# A nanobody on the strands of a nuclear transport factor 2 family protein

The nanobody covered a face of beta strands on a nuclear transport factor 2 family protein from Lapidilactobacillus. Nonpolar side chains lay there among polar and charged ones, and all three CDR loops and part of the framework made contact.

Target sequence: METLTEYFTLSDTACHDQASLQKLLTLFADEAIVTDNRGYVYRGREQVDQFFKNFFTENIKLKHIFEVYKQDNRVEVNWGVVGQKEKSRKIFALTGTDLATLDDRGKIINLRVTTNH

Starting nanobody: QVQLQESGGGLVQAGGSLRLSCAASGSNFRLLLMGWYRQAPGKLRELVAAIFGDGIIEYADSVKGRFTISRDNAKNTVYLQMNSLKAEDTAVYYCNAQILRGRKIRNYWGQGTQVTVSS

Structure prediction before any mutation:
Amino acid sequence: METLTEYFTLSDTACHDQASLQKLLTLFADEAIVTDNRGYVYRGREQVDQFFKNFFTENIKLKHIFEVYKQDNRVEVNWGVVGQKEKSRKIFALTGTDLATLDDRGKIINLRVTTNH
Amino acid sequence: QVQLQESGGGLVQAGGSLRLSCAASGSNFRLLLMGWYRQAPGKLRELVAAIFGDGIIEYADSVKGRFTISRDNAKNTVYLQMNSLKAEDTAVYYCNAQILRGRKIRNYWGQGTQVTVSS
Repeated sequence: METLTEYFTLSDTACHDQASLQKLLTLFADEAIVTDNRGYVYRGREQVDQFFKNFFTENIKLKHIFEVYKQDNRVEVNWGVVGQKEKSRKIFALTGTDLATLDDRGKIINLRVTTNH
Repeated sequence: QVQLQESGGGLVQAGGSLRLSCAASGSNFRLLLMGWYRQAPGKLRELVAAIFGDGIIEYADSVKGRFTISRDNAKNTVYLQMNSLKAEDTAVYYCNAQILRGRKIRNYWGQGTQVTVSS
């Protein structure tokens, strides 16, 4: 399965299935860099893992629609999502684009997340 | 070019029902997600219900059990059946679609339809 396809598929279950979360974390290289939609940067195993653990705690439901466009080791994903916030319980919908780079093992070494409003 | 057209709003007594429709028209697009938002005077627009192309549905807590979203893929139309209406459901209801065109998924909005629930 293509790495970003698996990442988005697991993202729909990671908030309530620990095995999905653990599998999603294994898709990232130990030296990965994630830049979130606010521009904050998370570097390496510990920071990247903590970012996703927090994200999937804050969102109690997620359902993505997405299209993956891969060329060589670069992957563009155009997505939409419906979710529900843990604290406010409000549902939301967003669209966005992820740009990823994969290493020789097919692990994510760079991920940049942008959202549209 | 995609356009969304809502219909079915109006004035109804509390406890009554209304059915909203939203038809998408245009060419060279694929509807991935359709939904209904509402906006009451002085409040932020909120997502009420959404339906994916595969039939998975999400509802806001405030409307569960009272509202039903459905879609007719052949007509590119989404419906919102609103039962047991309450005064707090009074709002302009907006249709929204997340639409794949080319490689991008974009949001499209209708013009809105007024729903007024009287006591």

Structures and effects on binding were all computed, resting on a prediction model's assessment of the interface rather than on measurement. Numbering runs sequentially along each chain, without an antibody scheme. Each step swapped nanobody residues in the reference, the best design up to that point.

## CDR3 and the charged edges

Step 1 made Leu100Phe in CDR3, where leucine rested against target Glu67. The modelled interface held level, and the starting design remained the reference. Phenylalanine made the same contact, so the ring seemed to add little.

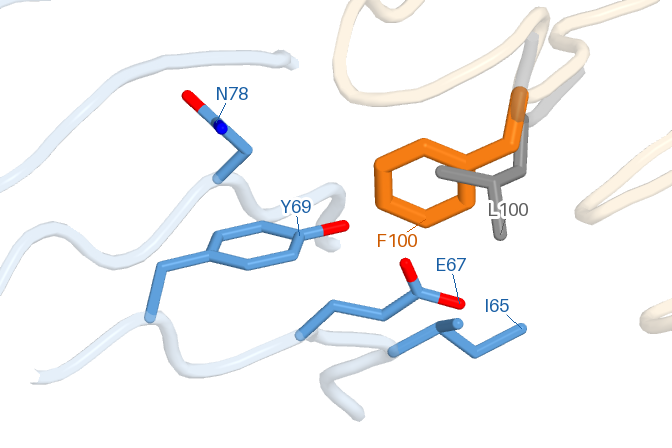
Leu100Phe near target Glu67 and Tyr69, with the old side chain gray, the new one orange and target residues blue. Here and below, any dashes link polar atoms that lie close in one sampled model; the text follows the consensus of the predictions, so the two can differ.

Step 2 was Glu58Gln/Arg103Met. Glu58 in CDR2 formed a salt bridge with target Lys61 and lay on Val82; Arg103 in CDR3 lay on target Tyr69, paired with Glu76 and hydrogen-bonded through its backbone to Asn78. The pair was expected to reduce affinity and was dropped. Gln58 bonded to the Lys61 backbone and Met103 kept Tyr69 and Asn78, but both salt bridges were gone, possibly a combined cost.

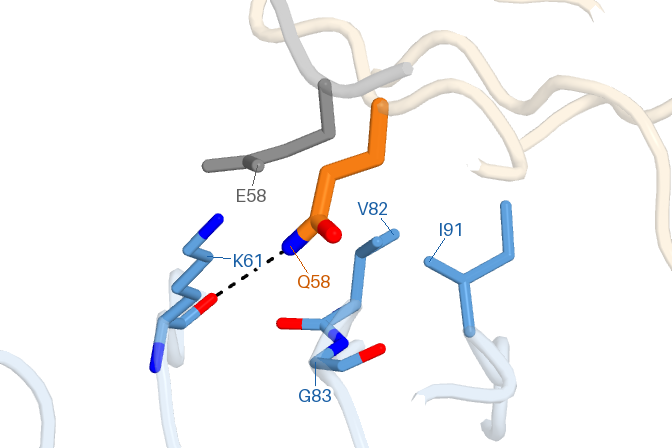
Glu58Gln beside target Lys61 and Val82.

Step 3, Gln98Glu/Arg103Thr, changed that arginine along with a CDR3 glutamine that touched target Thr95 and hydrogen-bonded to the Leu94 backbone. The modelled interface deteriorated sharply, leaving no reliable binding arrangement. Burying a charge at 98 or shortening 103 could each have been responsible.

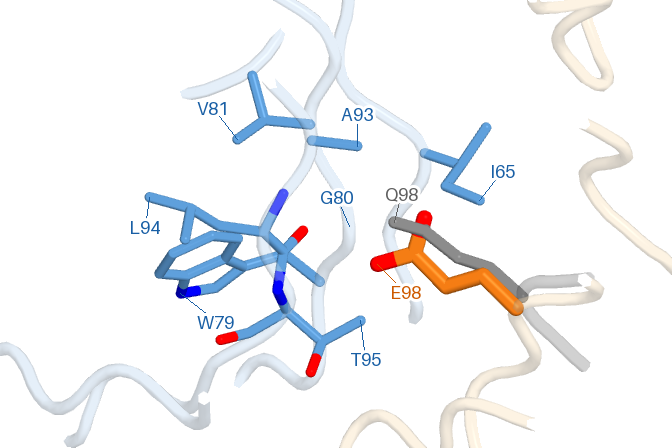
Gln98Glu laid onto the earlier pose, near target Ala93, Leu94 and Thr95.

Step 4 tested Glu58Asp alone, shortening the partner of target Lys61 and Val82. This was expected to reduce affinity. Aspartate hardly reached Lys61, and although binder Gln98 gained contacts, framework Leu47 and Ala60 lost theirs with target Phe92 and Ile91, respectively. Charge without reach was apparently insufficient.

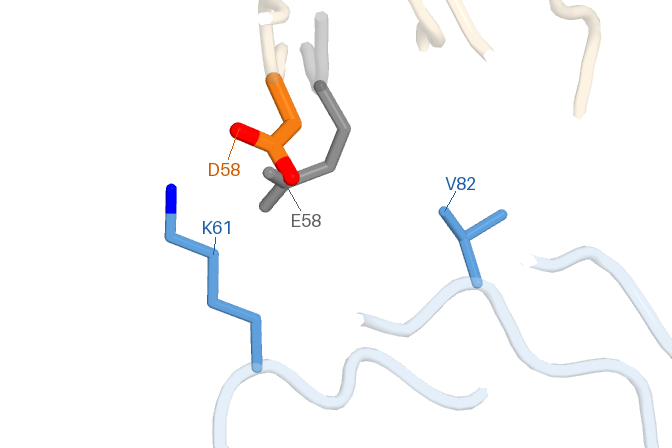
Glu58Asp with target Lys61 and Val82.

In step 5, Leu33Ile/Glu58Gln altered Glu58 and a CDR1 leucine that also sat on target Val82. Expected affinity was about the same, and neither swap was kept. Ile33 moved onto target Gly80 and Ala93, while Gln58 retained Val82 and bonded to the Lys61 backbone. A neutral residue of glutamate's length thus seemed tolerable here.

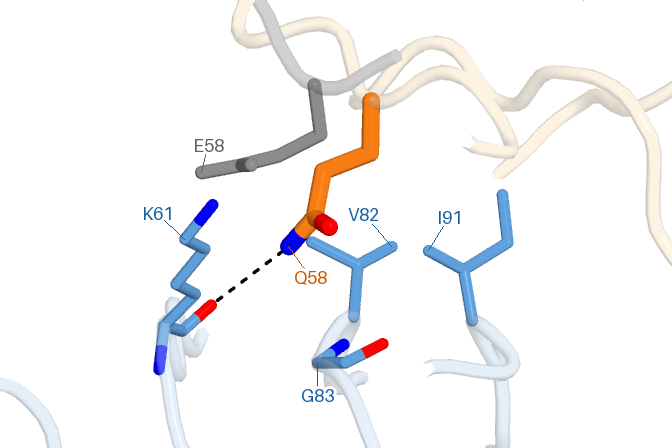
Glu58Gln near target Lys61, Val82 and Ile91.

Step 6, Leu33Phe/Arg103Trp, put aromatics in place of the leucine on target Val82 and the arginine at Tyr69 and Glu76. The modelled interface deteriorated. Phe33 touched target Ala93 and Trp103 kept Tyr69 and Asn78, but the Glu76 pairing vanished, as did CDR2's salt bridges to target Lys61 and Lys63. Added bulk may have displaced that loop.

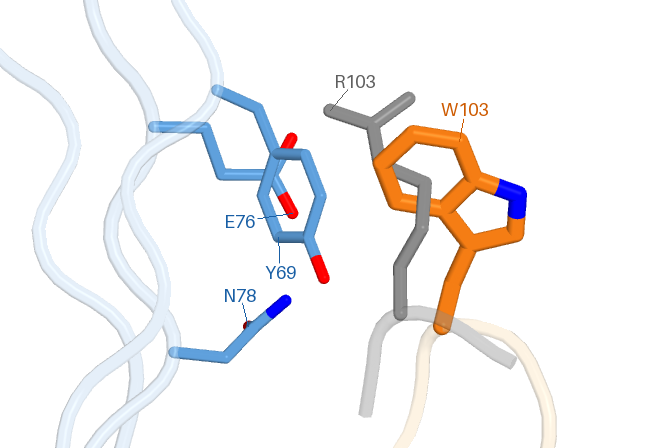
Arg103Trp among target Tyr69, Glu76 and Asn78.

## The loops around target Ile65, Glu67 and Val82

Step 7 introduced Leu32Ser/Ala50Ile. Leu32 in CDR1 leaned on target Ile65, while Ala50 in CDR2 only grazed Val82. Together the swaps were expected to reduce affinity. Ile50 reached Val82, but binder Leu33 lost it, Ser32 scarcely met Ile65, and binder Asp54 lost its salt bridge. The isoleucine may simply have crowded out a neighbor.

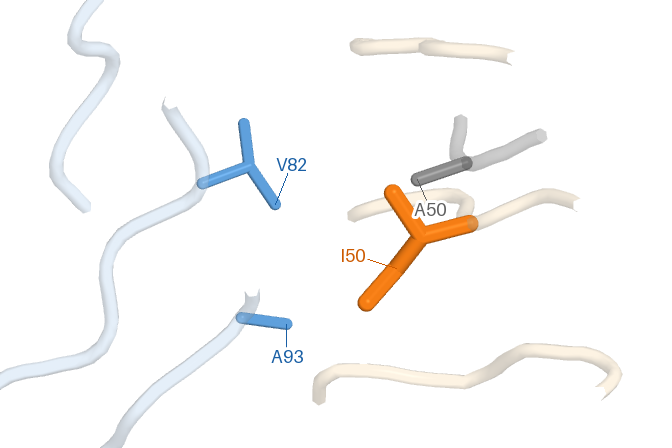
Ala50Ile next to target Val82 and Ala93.

Step 8 combined Leu100Tyr/Arg103Asn, at the residues facing target Glu67 and the Tyr69–Glu76 patch. A large drop in affinity was expected, and the model could not place the binder confidently. Since a ring at 100 had been tolerated, suspicion fell on the short asparagine, though tyrosine's hydroxyl was not ruled out.

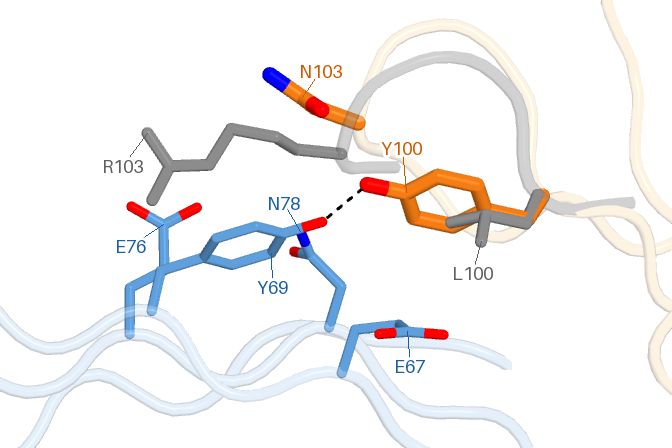
Leu100Tyr/Arg103Asn with target Glu67, Tyr69, Glu76 and Asn78.

Step 9 was Phe52Tyr/Tyr59Ile in CDR2. Phe52 nestled against target Lys63, Ile65 and Val82, whereas Tyr59 only brushed Ile91. The modelled interface deteriorated severely, with no dependable pose. A hydroxyl might fit poorly in that snug spot, or Tyr59 might have supported the nanobody's own structure.

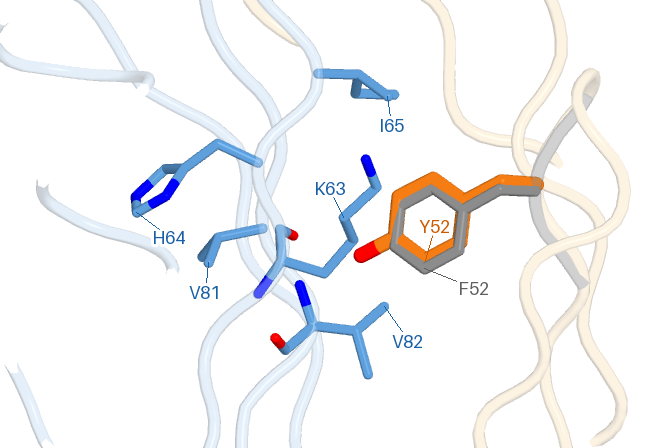
Phe52Tyr laid onto the earlier pose, by target Lys63, Ile65 and Val82.

Step 10, Leu33Asp/Ile105Pro, replaced the leucine on target Val82 and a CDR3 isoleucine on target Asn78 and Trp79. The swaps were expected to reduce affinity greatly, and the binder's placement became uncertain. Both were plausible causes: aspartate brought charge to a nonpolar patch, and proline constrained the loop backbone.

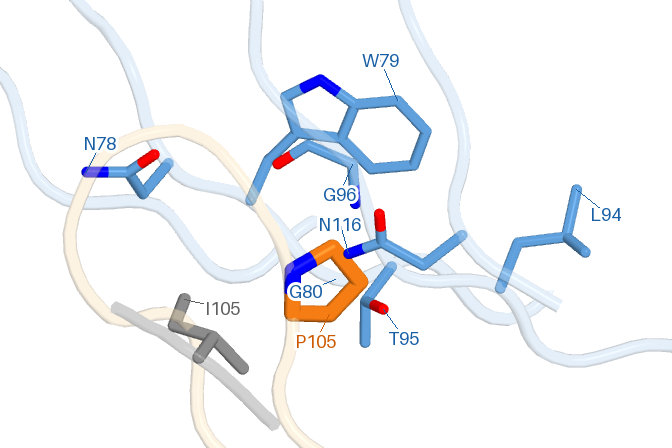
Ile105Pro laid onto the earlier pose, near target Asn78, Trp79 and Thr95.

Step 11 made Arg30Lys at CDR1's salt bridge with target Glu67. The modelled interface was essentially unchanged, so the starting design was still the reference. Lysine found no stable partner, suggesting that this bridge mattered little.

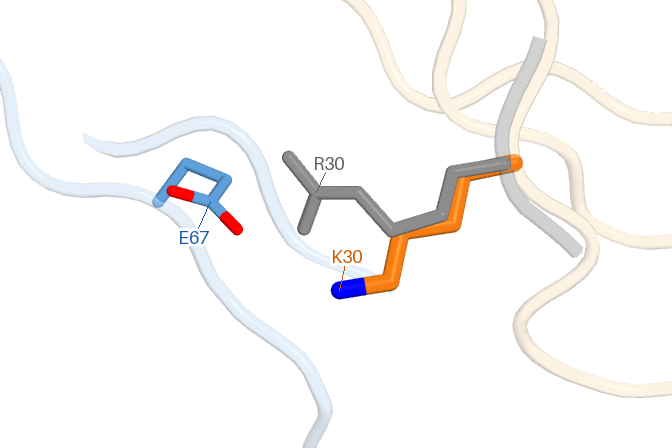
Arg30Lys and target Glu67.

## The middle of the sheet and its borders

Step 12 was Gln98Met, at the glutamine that touched target Thr95 and bonded to the Leu94 backbone. The swap was expected to enhance affinity greatly, and this variant became the reference. Methionine gave up the hydrogen bond and spread across target Ile65, Ala93, Leu94 and Thr95. A flexible nonpolar chain probably suited this largely hydrophobic surface better than an amide.

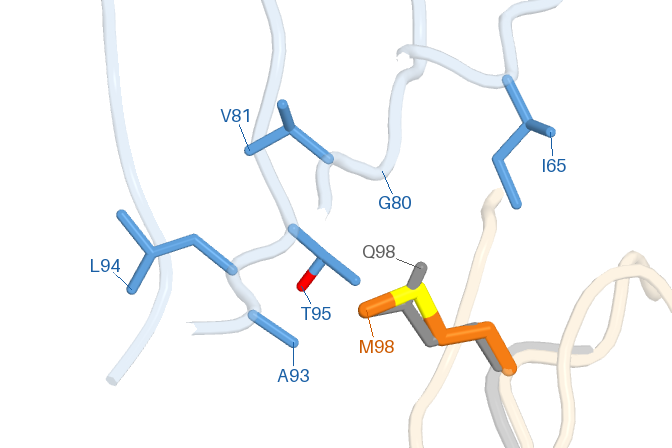
Gln98Met among target Ile65, Ala93, Leu94 and Thr95.

Step 13, Arg30Tyr/Asp54Pro, replaced the salt-bridge partners of target Glu67 and Lys63. Against the new reference, the modelled interface deteriorated. Neither new residue held a contact, and binder Met98 slipped off target Ile65. Given step 11, losing Asp54 or stiffening CDR2 seemed the likelier cause, though neither was isolated.

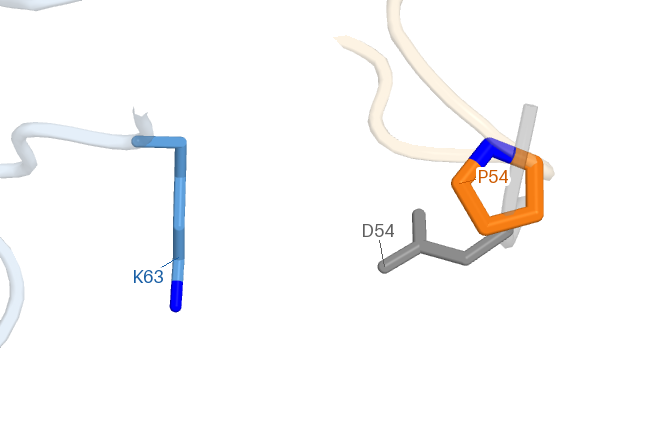
Asp54Pro beside target Lys63.

In step 14, Asn107Ser shortened a CDR3 residue that by then only skimmed target Thr95. Expected affinity hardly moved, and the swap was set aside. Serine made no lasting contact, but there had apparently been little to lose.

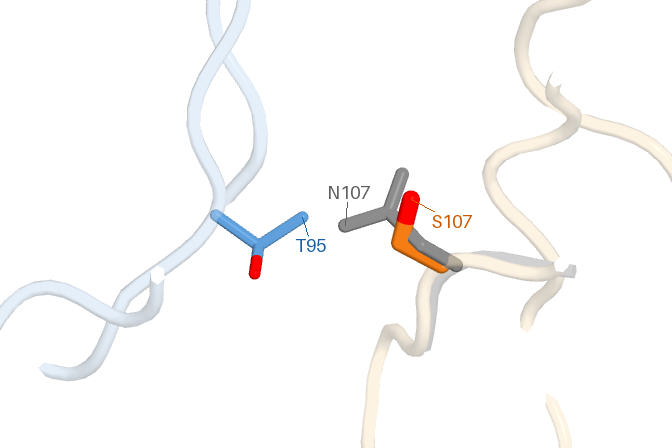
Asn107Ser near target Thr95.

Step 15 was Phe52Ser/Tyr59Phe, changing the ring on target Lys63, Ile65 and Val82 and the tyrosine that brushed Ile91. It was expected to reduce affinity. Neither replacement engaged the target steadily, and framework Leu47 left target Ile91 and Phe92. Removing the large ring at 52 probably cost more than removing the hydroxyl at 59.

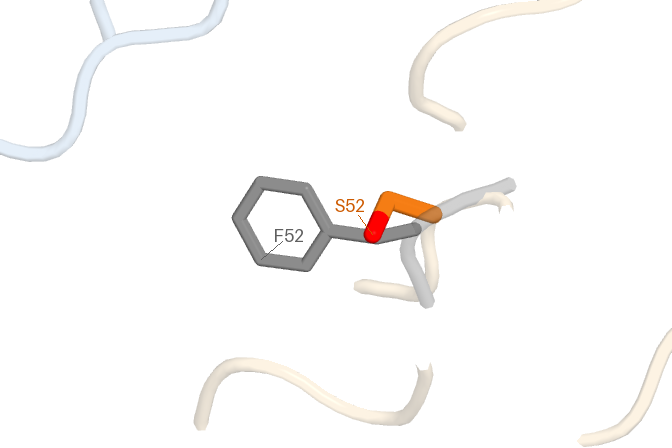
Phe52Ser, with the old binder laid onto the new pose and no target residue close enough to draw.

Step 16, Phe52Arg/Leu100Phe, changed the same ring and the leucine on target Glu67. The modelled interface deteriorated markedly. The binder shifted, Arg52 only grazed target His64, and binder Asp54 parted from Lys63, while Phe100 stayed on Glu67. Leu100Phe had been neutral earlier, which pointed to arginine, a positive charge poorly suited to a nonpolar site beside a lysine.

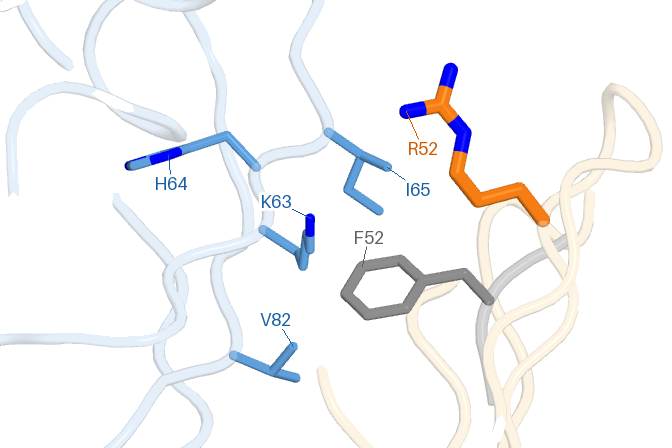
Phe52Arg near target Lys63, His64, Ile65 and Val82.

## CDR1 and CDR3 across the strands

Step 17 paired Leu33Val/Asn107Gln, at the leucine on target Val82 and the asparagine skimming Thr95. The modelled interface improved, and both swaps joined Met98 in the reference. The new residues touched only lightly: Val33 at target Ile65 and Val82, and Gln107 at Ala93, Leu94 and Thr95. Binder Ala50 settled onto Val82, and Ile105 took over Ile65 from Met98. The gain may have come from this repacking, but could not be assigned to either swap.

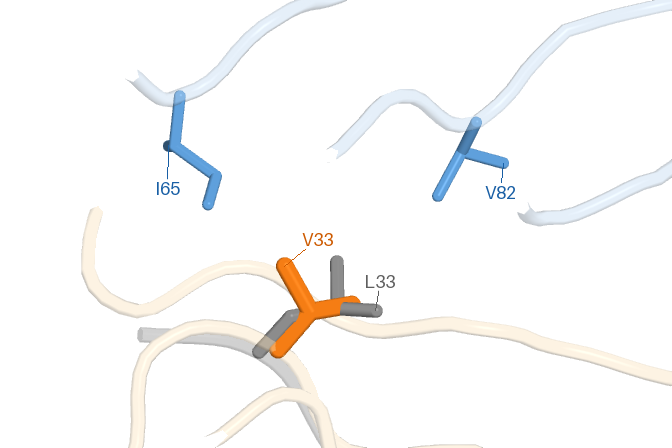
Leu33Val with target Ile65 and Val82.

Step 18 was Leu32Tyr/Met98Ile. Leu32 lay on target Ile65, and Met98 now covered Gly80, Ala93, Leu94 and Thr95. Expected affinity stayed about level, and the reference stood. Tyr32 had no steady contact and Ile98 kept only Thr95, while binder Leu100 gained target Ile65 and Phe66. That may have compensated, though the contacts did not fully explain the tolerance.

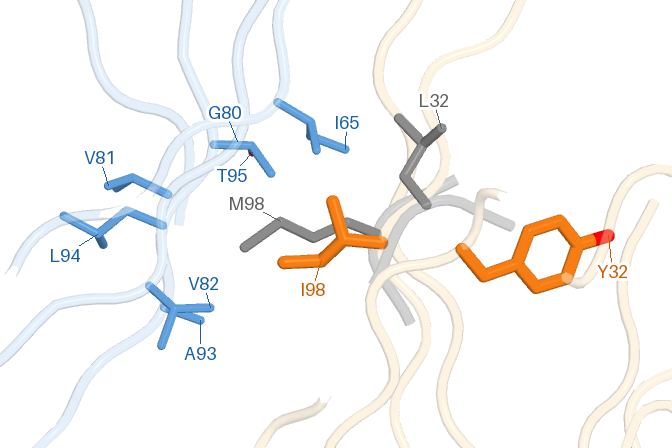
Leu32Tyr/Met98Ile around target Ile65, Gly80, Ala93 and Thr95.

Step 19 made Arg103Tyr. In this reference the arginine lay on target Tyr69 and bonded through its backbone to Asn78, but no longer paired with Glu76. The modelled interface was comparable, and the swap was not adopted. Tyrosine preserved both contacts, suggesting that the charge was dispensable in this setting.

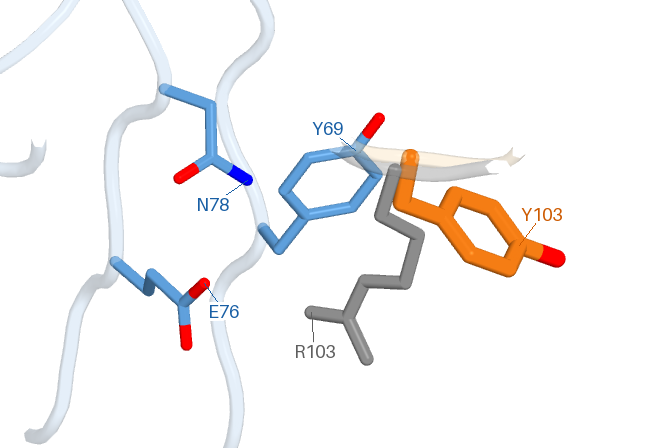
Arg103Tyr by target Tyr69, Glu76 and Asn78.

## What the target's surface asks of a binder

The best design carried Leu33Val/Gln98Met/Asn107Gln. Its interface was confidently modelled, and its expected affinity was far above that of the start.

Final nanobody: QVQLQESGGGLVQAGGSLRLSCAASGSNFRLLVMGWYRQAPGKLRELVAAIFGDGIIEYADSVKGRFTISRDNAKNTVYLQMNSLKAEDTAVYYCNAMILRGRKIRQYWGQGTQVTVSS

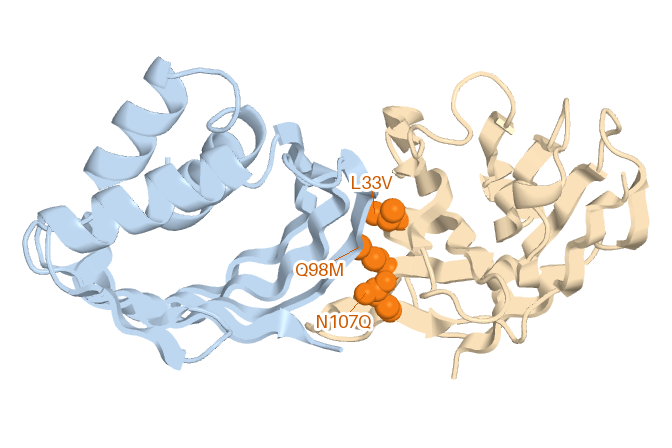
The final complex, with the target pale blue, the binder pale orange and side chains differing from the start as orange spheres.

The predictions favored nonpolar cover of the middle of the sheet. The clearest gain came from methionine at binder position 98, over target Ala93 to Thr95, although isoleucine was tolerated alongside Leu32Tyr. They also favored Phe52 against target Lys63, Ile65 and Val82, and a modest aliphatic residue at 33. Binder Ile105 on target Asn78 and Trp79, and framework Leu47 on Ile91 and Phe92, extended the packing.

At the edges, the preferred designs kept binder Asp54 opposite target Lys63, a side chain at 58 long enough to reach Lys61, and a large residue at 103 over Tyr69. Binder positions 30 and 100 tolerated the conservative swaps tested alone.

The predictions disfavored shortening 58 to aspartate. They also disfavored variants with charge at 33, 52 or 98, other replacements of Phe52, short polar residues at 103, or proline at 54 or 105, though all of that evidence came from paired swaps.